# Designing a minibinder for a bacterial thioredoxin domain-containing protein

Our target is a thioredoxin domain-containing protein from bacteria.

Here is the target's sequence: MPLATGAAAPDFTLKGTPADAVTLSAHKGKENVVLLFVPFAFSPICTDQFCGMRDIWNDLGKINAKIYGISVDSPHSLKAWKAKENIPFELLSDFNKAVSKAYEAQHEKLGDWVGVAKRSAFVIDKEGKVAMAWVSDDPKVKPDVAAIKAAVQKLK

And here is the starting minibinder, 71 residues long: DEEIDDVYFLNADQDGNELIIRFAVQRGDDIEFFQHPYYAPQDITYDEDNVDALQEEAEEIAKNYDDIKKL

Backbone model:
């Protein structure tokens, strides 16, 4: 079950690309945050999703919102994937699989893949609360980019 | 057929005393995914040394092993 709207978003500190550490709660009082969980790096579907976020990434930056992509892949692989596909936002490594579990966005198994993230999107407001949560059990279903943008635009 | 351009260790899970590591292999424009067992005496957590060691192991497996399981 996805996190409820209005619930406190689980805090985390994860290694980014290139950041040494990204702490979710450091954004409180400063900016809204969009979290995009995906099953694994280099996947064509994950790549297509993140490329589709490019246009709204610029728009969200203008209204003081950050986008992070998250998977359980190593920081090295995420850095390489970001560079290869020119992904403009930070990718965060949930290597120990704790954050995707805390967000209730984890596949126990996806074919042979174990403990990878469910494709999901969360909009987190400046108070650190969930303003929108979308989680798919079907890895082929991508989140609605326009709905994400609209959810962020409704926040102060 | 084609020479390996890059190998990327992705993620892993513990299966008893074995860690199942998953990695991507790039040849030209093609990327394929594989898994292979690796002995892991303790649970995997984020640790730069552990991740570096797993990256090195994925490179060794991809370049030198036969019959690697394709995902």
């Amino acid at each position: 079950m996805p996190l409820a709207t209005g619930a406190a978003a689980p805090d985390f500190t994860l290694k980014g690309t290139p950041a040494d550490a990204v702490t979710l709660s450091a954004h409180k009082g400063k900016e809204n945050v969009v979290l995009l969980f995906v099953p694994f790096a280099f996947s064509p579907i994950c790549t297509d999703q993140f490329c589709g976020m490019r246009d709204i990434w610029n728009d969200l930056g203008k209204i003081n919102a950050k986008i992070y992509g998250i998977s359980v892949d190593s920081p090295h692989s995420l850095k390489a994937w970001k560079a290869k596909e020119n992904i403009p936002f930070e990718l965060l490594s949930d290597f120990n699989k704790a954050v995707s579990k805390a967000y209730e966005a984890q596949h126990e198994k996806l074919g042979d893949w174990v403990g990878v993230a469910k494709r999901s999107a969360f909009v987190i407001d400046k108070e650190g609360k969930v303003a929108m949560a979308w989680v798919s059990d079907d890895p082929k279903v991508k989140p609605d980019v326009a709905a994400i943008k609209a959810a962020v635009q409704k926040l102060k | 057929d084609e020479e390996i351009d890059d190998v990327y260790f992705l993620n892993a899970d513990q299966d008893g005393n074995e860690l199942i590591i998953r990695f991507a292999v790039q040849r030209g424009d093609d990327i394929e995914f594989f898994q292979h067992p690796y002995y892991a005496p303790q649970d995997i957590t984020y640790d730069e040394d552990n991740v570096d060691a797993l990256q090195e192991e994925a490179e060794e497996i991809a370049k030198n092993y036969d019959d690697i399981k394709k995902l």

Every structure here is modelled, and every effect on binding is predicted from those models rather than measured.

## The binder's first strand

We begin with the D13I variant, which we drop: it is predicted to bind far worse than the starting design. The binder's D13 lies on strand 1, against the target's V114. Isoleucine might seem a natural neighbour for valine, yet the variant cannot be placed reliably on the target, so we have no new contacts to interpret.

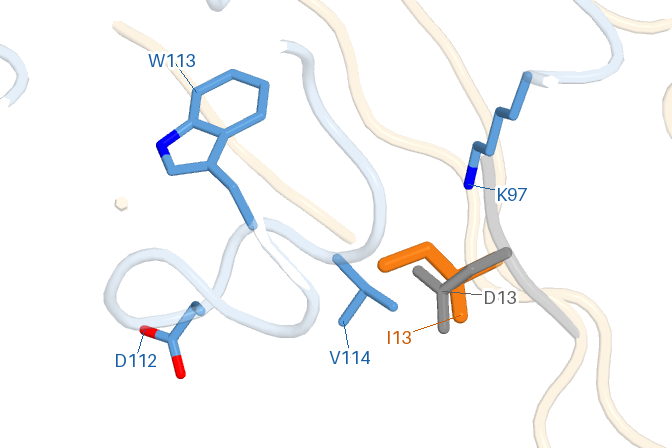
D13I is overlaid on the earlier design's pose, with the old side chain gray, the new one orange, and target residues K97, D112, W113 and V114 blue. In every panel, a dashed line is a polar contact in that particular model; a bond that most other predictions lack is treated as absent in the text.

Introduce L10Q and L54Q together, and what you get is a decline in predicted binding. The binder's L10 nestles against the target's F42, D73 and W113. Glutamine keeps the backbone hydrogen bond to target S74 and adds a hydrogen bond to D73, but gives up that packing. On helix 1, position 54 loses its glancing touch on target F95. Lost hydrophobic contact is the likely cost, though we can't divide it between the substitutions.

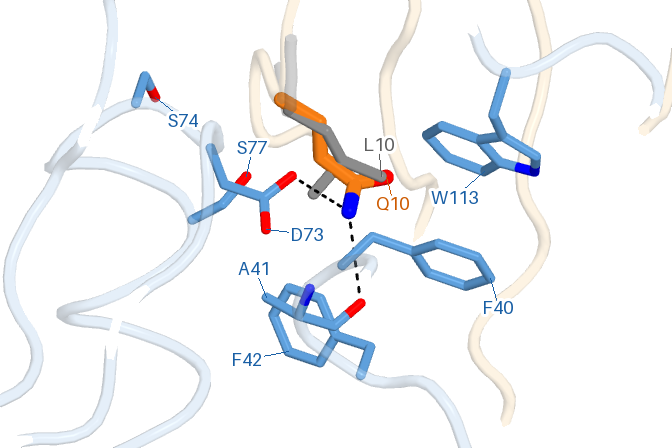
L10Q is shown among target residues including F42, D73, S74 and W113.

Where N11E and E48Q are made, the binder's predicted affinity plunges. Its N11 rests on the target's V72 and W113 and hydrogen-bonds to D73, while its loop residue E48 forms a salt bridge with target K15. The variant has no dependable pose. A negative charge beside D73 could hurt, as could neutralizing the partner of K15.

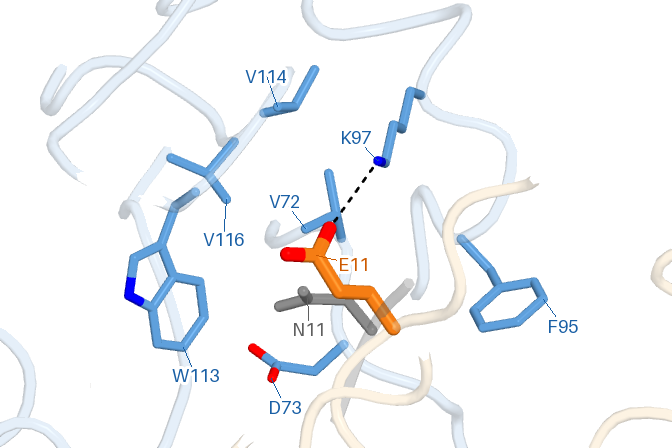
N11E is shown with target V72, D73, K97, W113 and their neighbours.

Here's what N11K does to the starting design: it sharply lowers predicted affinity. You might expect lysine to pair with the target's D73, but no convincing complex emerges. That suggests the size and hydrogen-bonding geometry of asparagine matter more here than an opposite charge.

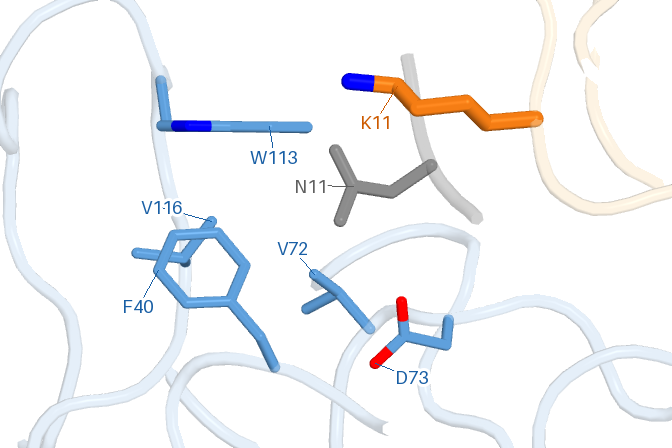
N11K appears beside target F40, V72, D73, W113 and V116.

Applied to the best design so far, still the original, N11R strongly disfavors predicted binding. Again the binder's placement is uncertain. Glutamate, lysine and arginine are all charged and longer than asparagine, so a reasonable inference is that this site suits a compact, neutral, polar residue.

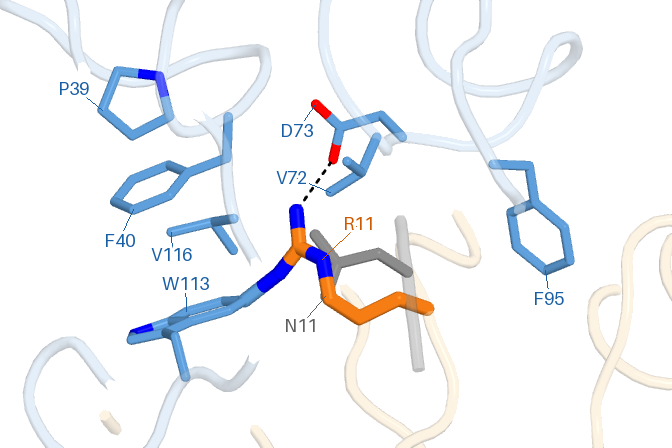
N11R is drawn among target residues including V72, D73, F95 and W113.

Relative to that same design, L10H greatly weakens the modelled association. We trade the leucine against target F42 and W113 for a more polar ring, and no trustworthy pose remains. Alongside the glutamine round, this hints that position 10 needs to stay hydrophobic.

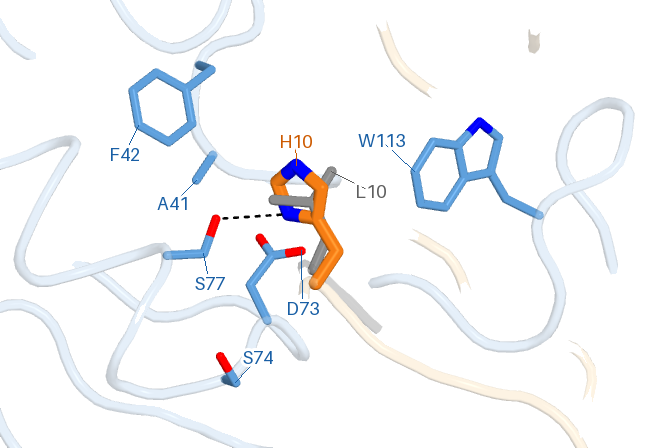
L10H appears with target A41, F42, D73, S74, S77 and W113.

## Around the target's F95 and F42

The F9L variant is a keeper, predicted to bind the target better. Like phenylalanine, this strand 1 leucine lies against target S74 and F95, with backbone hydrogen bonds to S74 and S77. The gains come elsewhere: binder Y8 meets target S77, binder A24 meets target F42, and binder D52 hydrogen-bonds to target H76. Perhaps the smaller side chain lets the surfaces settle together. We carry F9L forward.

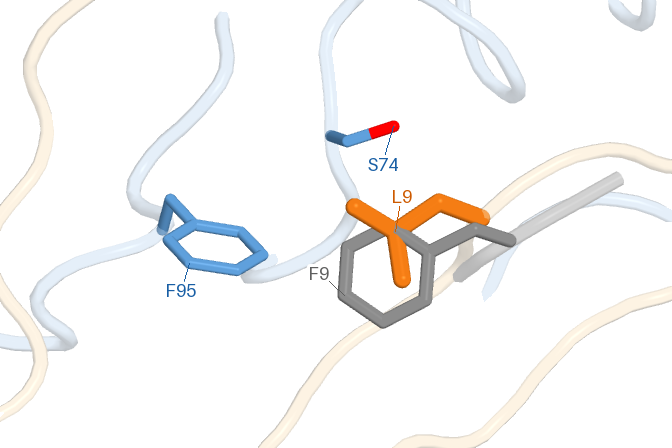
F9L is shown next to target S74 and F95.

Now add Y8V and Y46G, and you get a steep decline in predicted binding. The binder's Y8, on strand 1, covers target F42, S77 and A80. Its loop residue Y46 touches target F95 and makes a backbone hydrogen bond to N96. With both rings gone, the binder finds no reliable position. Lost packing and a floppier loop are both plausible causes.

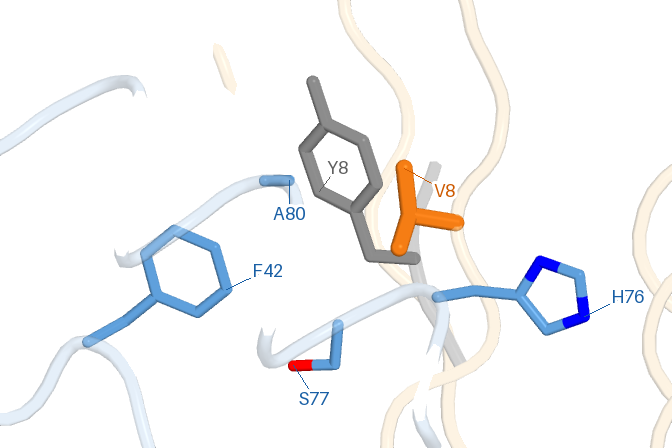
Y8V is drawn with target F42, H76, S77 and A80.

Where A12M and Q26F are made, predicted affinity climbs. On strand 1, M12 keeps the backbone hydrogen bond to target K97 and now reaches F95. On strand 2, Q26 has no lasting contact, whereas F26 leans on target F42 and K84. Each adds nonpolar surface beside a target aromatic ring, which probably helps, but neither is tested alone. Both join F9L in the best design so far.

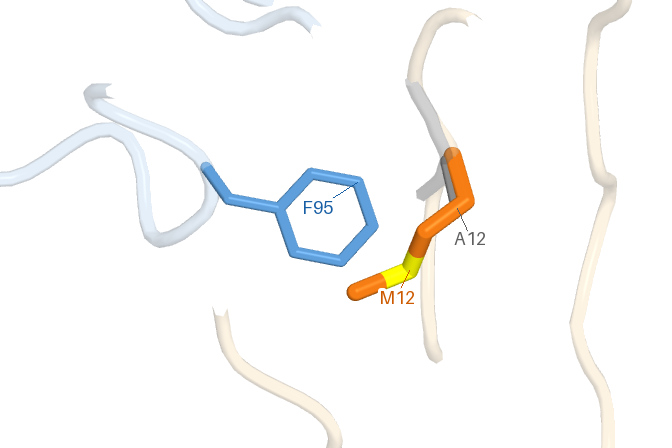
A12M is shown beside target F95.

## The second strand and the loops

Here's what R22Q does to this binder: it lowers predicted affinity. At this strand 2 position, glutamine still touches target W113 and hydrogen-bonds to the backbone of D112, just as arginine does. However, the binder's N11 loses its bond to target D73 and its contact with W113. Arginine may therefore help hold the neighbouring strand in place.

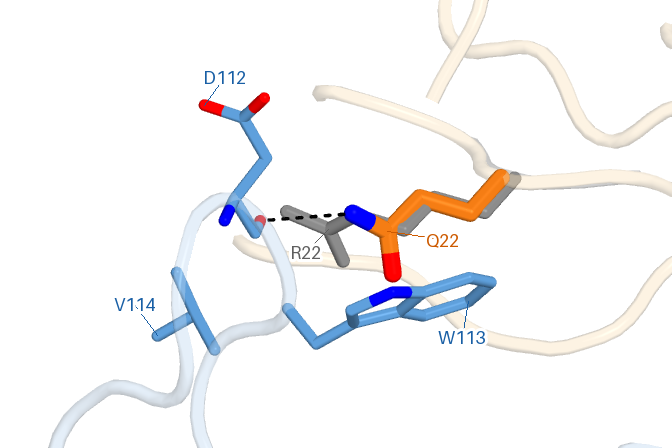
R22Q appears with target D112, W113 and V114.

Applied to the best design so far, E48W heavily disfavors predicted binding. The tryptophan keeps this loop position's contacts with target K15 and P75, and even reaches S93. But binder D49 loses its salt bridge to K15, and binder L10 and N11 lose contact with target A41 and W113, respectively. A bulky ring here seems to disturb more than it adds.

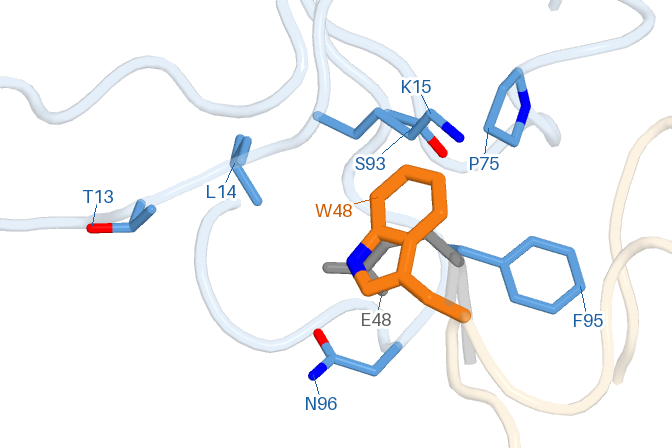
E48W is shown among target residues including K15, P75, S93 and F95.

Relative to the best design so far, E2L greatly weakens the computed association. Neither residue at this loop position near the binder's N-terminus makes a persistent contact with the target. Some distant interactions shift, including loss of the bridge from binder D49 to target K15, but the contacts don't explain so large a drop.

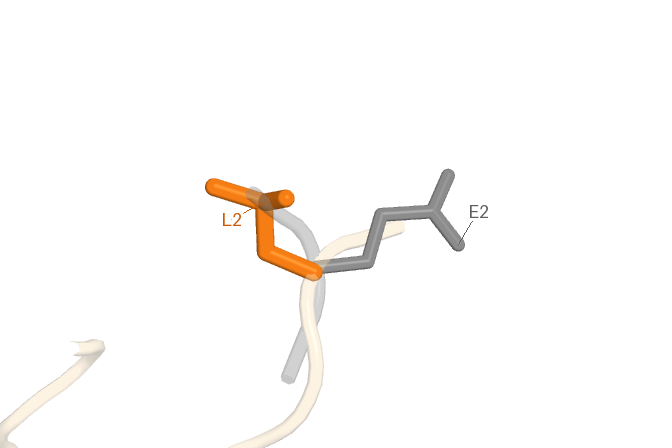
E2L is shown with no target residue near enough to draw.

## Around the target's W113 and V114

The variant with L10M and R22Q is one to drop, with weaker predicted binding. M10 keeps the backbone bond to target S74 and most of leucine's packing, exchanging D73 for F40. Q22 retains arginine's contacts, but binder N11 again loses its hydrogen bond to target D73. Since R22Q is unfavorable by itself, we can't pin this on methionine.

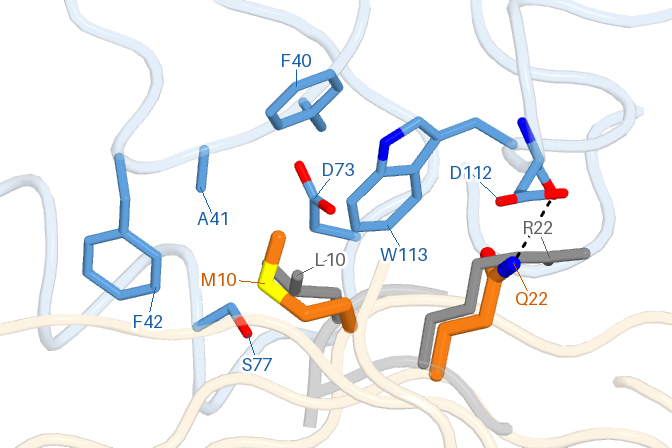
L10M and R22Q appear with target residues including F40, F42, D73, D112 and W113.

Introduce D13I, this time into the best design so far, and predicted binding declines. Now we have a pose to read. Isoleucine keeps the contact with target V114 but cannot replace aspartate's salt bridge to K97, and binder M12 comes off target F95. In this design, at least, the charge appears useful.

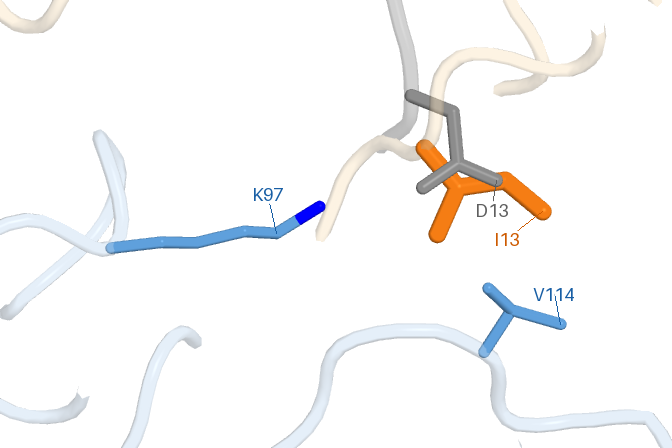
D13I is drawn beside target K97 and V114.

Where D13E is made, expected affinity slips too. Glutamate preserves both the negative charge and the contact with target V114, yet the salt bridge to K97 disappears. So charge alone seems insufficient, and aspartate's shorter reach probably matters.

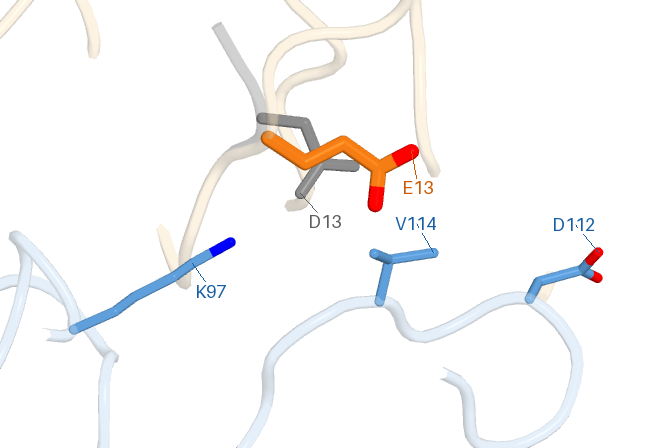
D13E is shown with target K97, D112 and V114.

## The binder's helix and its neighbours

Here's what R22K and Q55Y do together: they lower predicted affinity by a wide margin. K22 keeps arginine's contacts with target D112 and W113, and on helix 1, Y55 sits against target H76 as glutamine does. The losses lie elsewhere, including the bridge from binder D13 to target K97 and the packing of binder I31 on target F42. We can't tell which substitution is responsible.

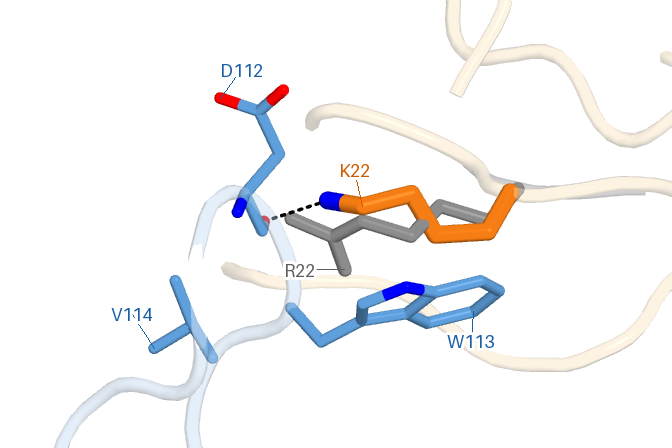
R22K appears beside target D112, W113 and V114.

Applied to the best design so far, D47T disfavors binding in the model. This loop aspartate only grazes target F95, and threonine makes no sustained contact. The effect may be indirect, since binder L10, D13 and I31 lose their respective interactions with target A41, K97 and F42.

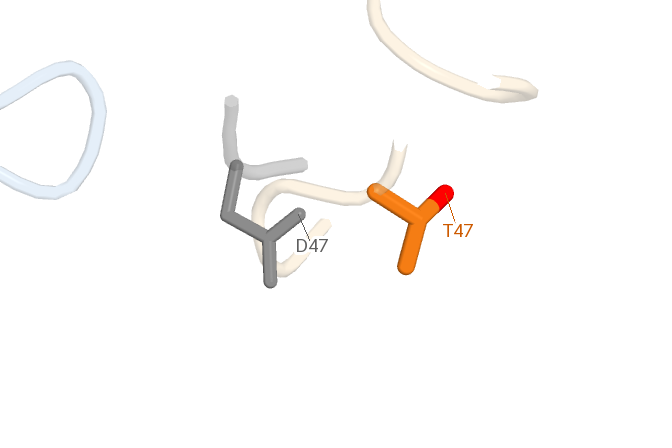
D47T is shown with the old binder overlaid on the new pose and no target residue close enough to draw.

Relative to the best design so far, D52L weakens the predicted association. On helix 1, the binder's D52 hydrogen-bonds to target H76. Leucine's side chain cannot make that bond and finds no stable contact in exchange, so this spot appears to suit a polar partner.

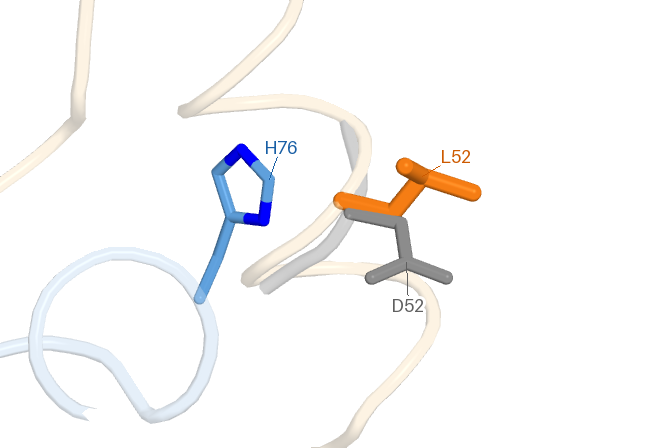
D52L is drawn next to target H76.

## What this target wants from a binder

The best design overall carries F9L, A12M and Q26F. It is predicted to bind far better than the starting design, and its interface is modelled with confidence.

Here is its sequence: DEEIDDVYLLNMDQDGNELIIRFAVFRGDDIEFFQHPYYAPQDITYDEDNVDALQEEAEEIAKNYDDIKKL

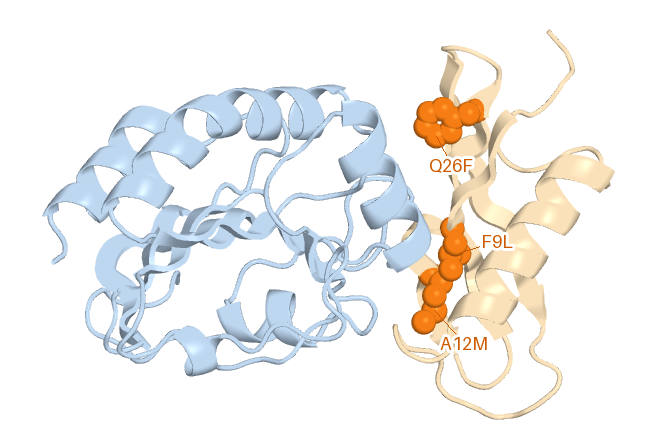
The whole final complex shows the target in pale blue, the binder in pale orange, and the side chains that differ from the start as orange spheres.

So what should you take away? The predictions favor a binder whose first strand lies along the target, making backbone hydrogen bonds to S74, S77 and K97. On that strand, they favor leucine over phenylalanine at position 9, leucine at 10 against target F42 and W113, a compact asparagine at 11 for target D73, and aspartate at 13 for target K97.

Around the strand, they favor hydrophobic cover for the target's aromatic rings. Binder Y8, F26 and F33 meet target F42, while binder L9 and M12 meet target F95, though the evidence for M12 and F26 applies only to the pair. Polar residues complete the interface: binder R22 bonds to the backbone of target D112, binder D52 bonds to target H76, and the acidic loop holding E48 and D49 faces target K15.

The predictions argue against polar residues at binder position 10, long charged ones at 11, isoleucine or glutamate at 13, and glutamine at 22. They also warn against removing the tyrosines at 8 and 46 together. Above all, don't add hydrophobic residues indiscriminately. Predicted binding improves when they are added beside the target's F42 and F95, and falls whenever one replaces an acidic residue of the binder, at positions 2, 13, 48 and 52.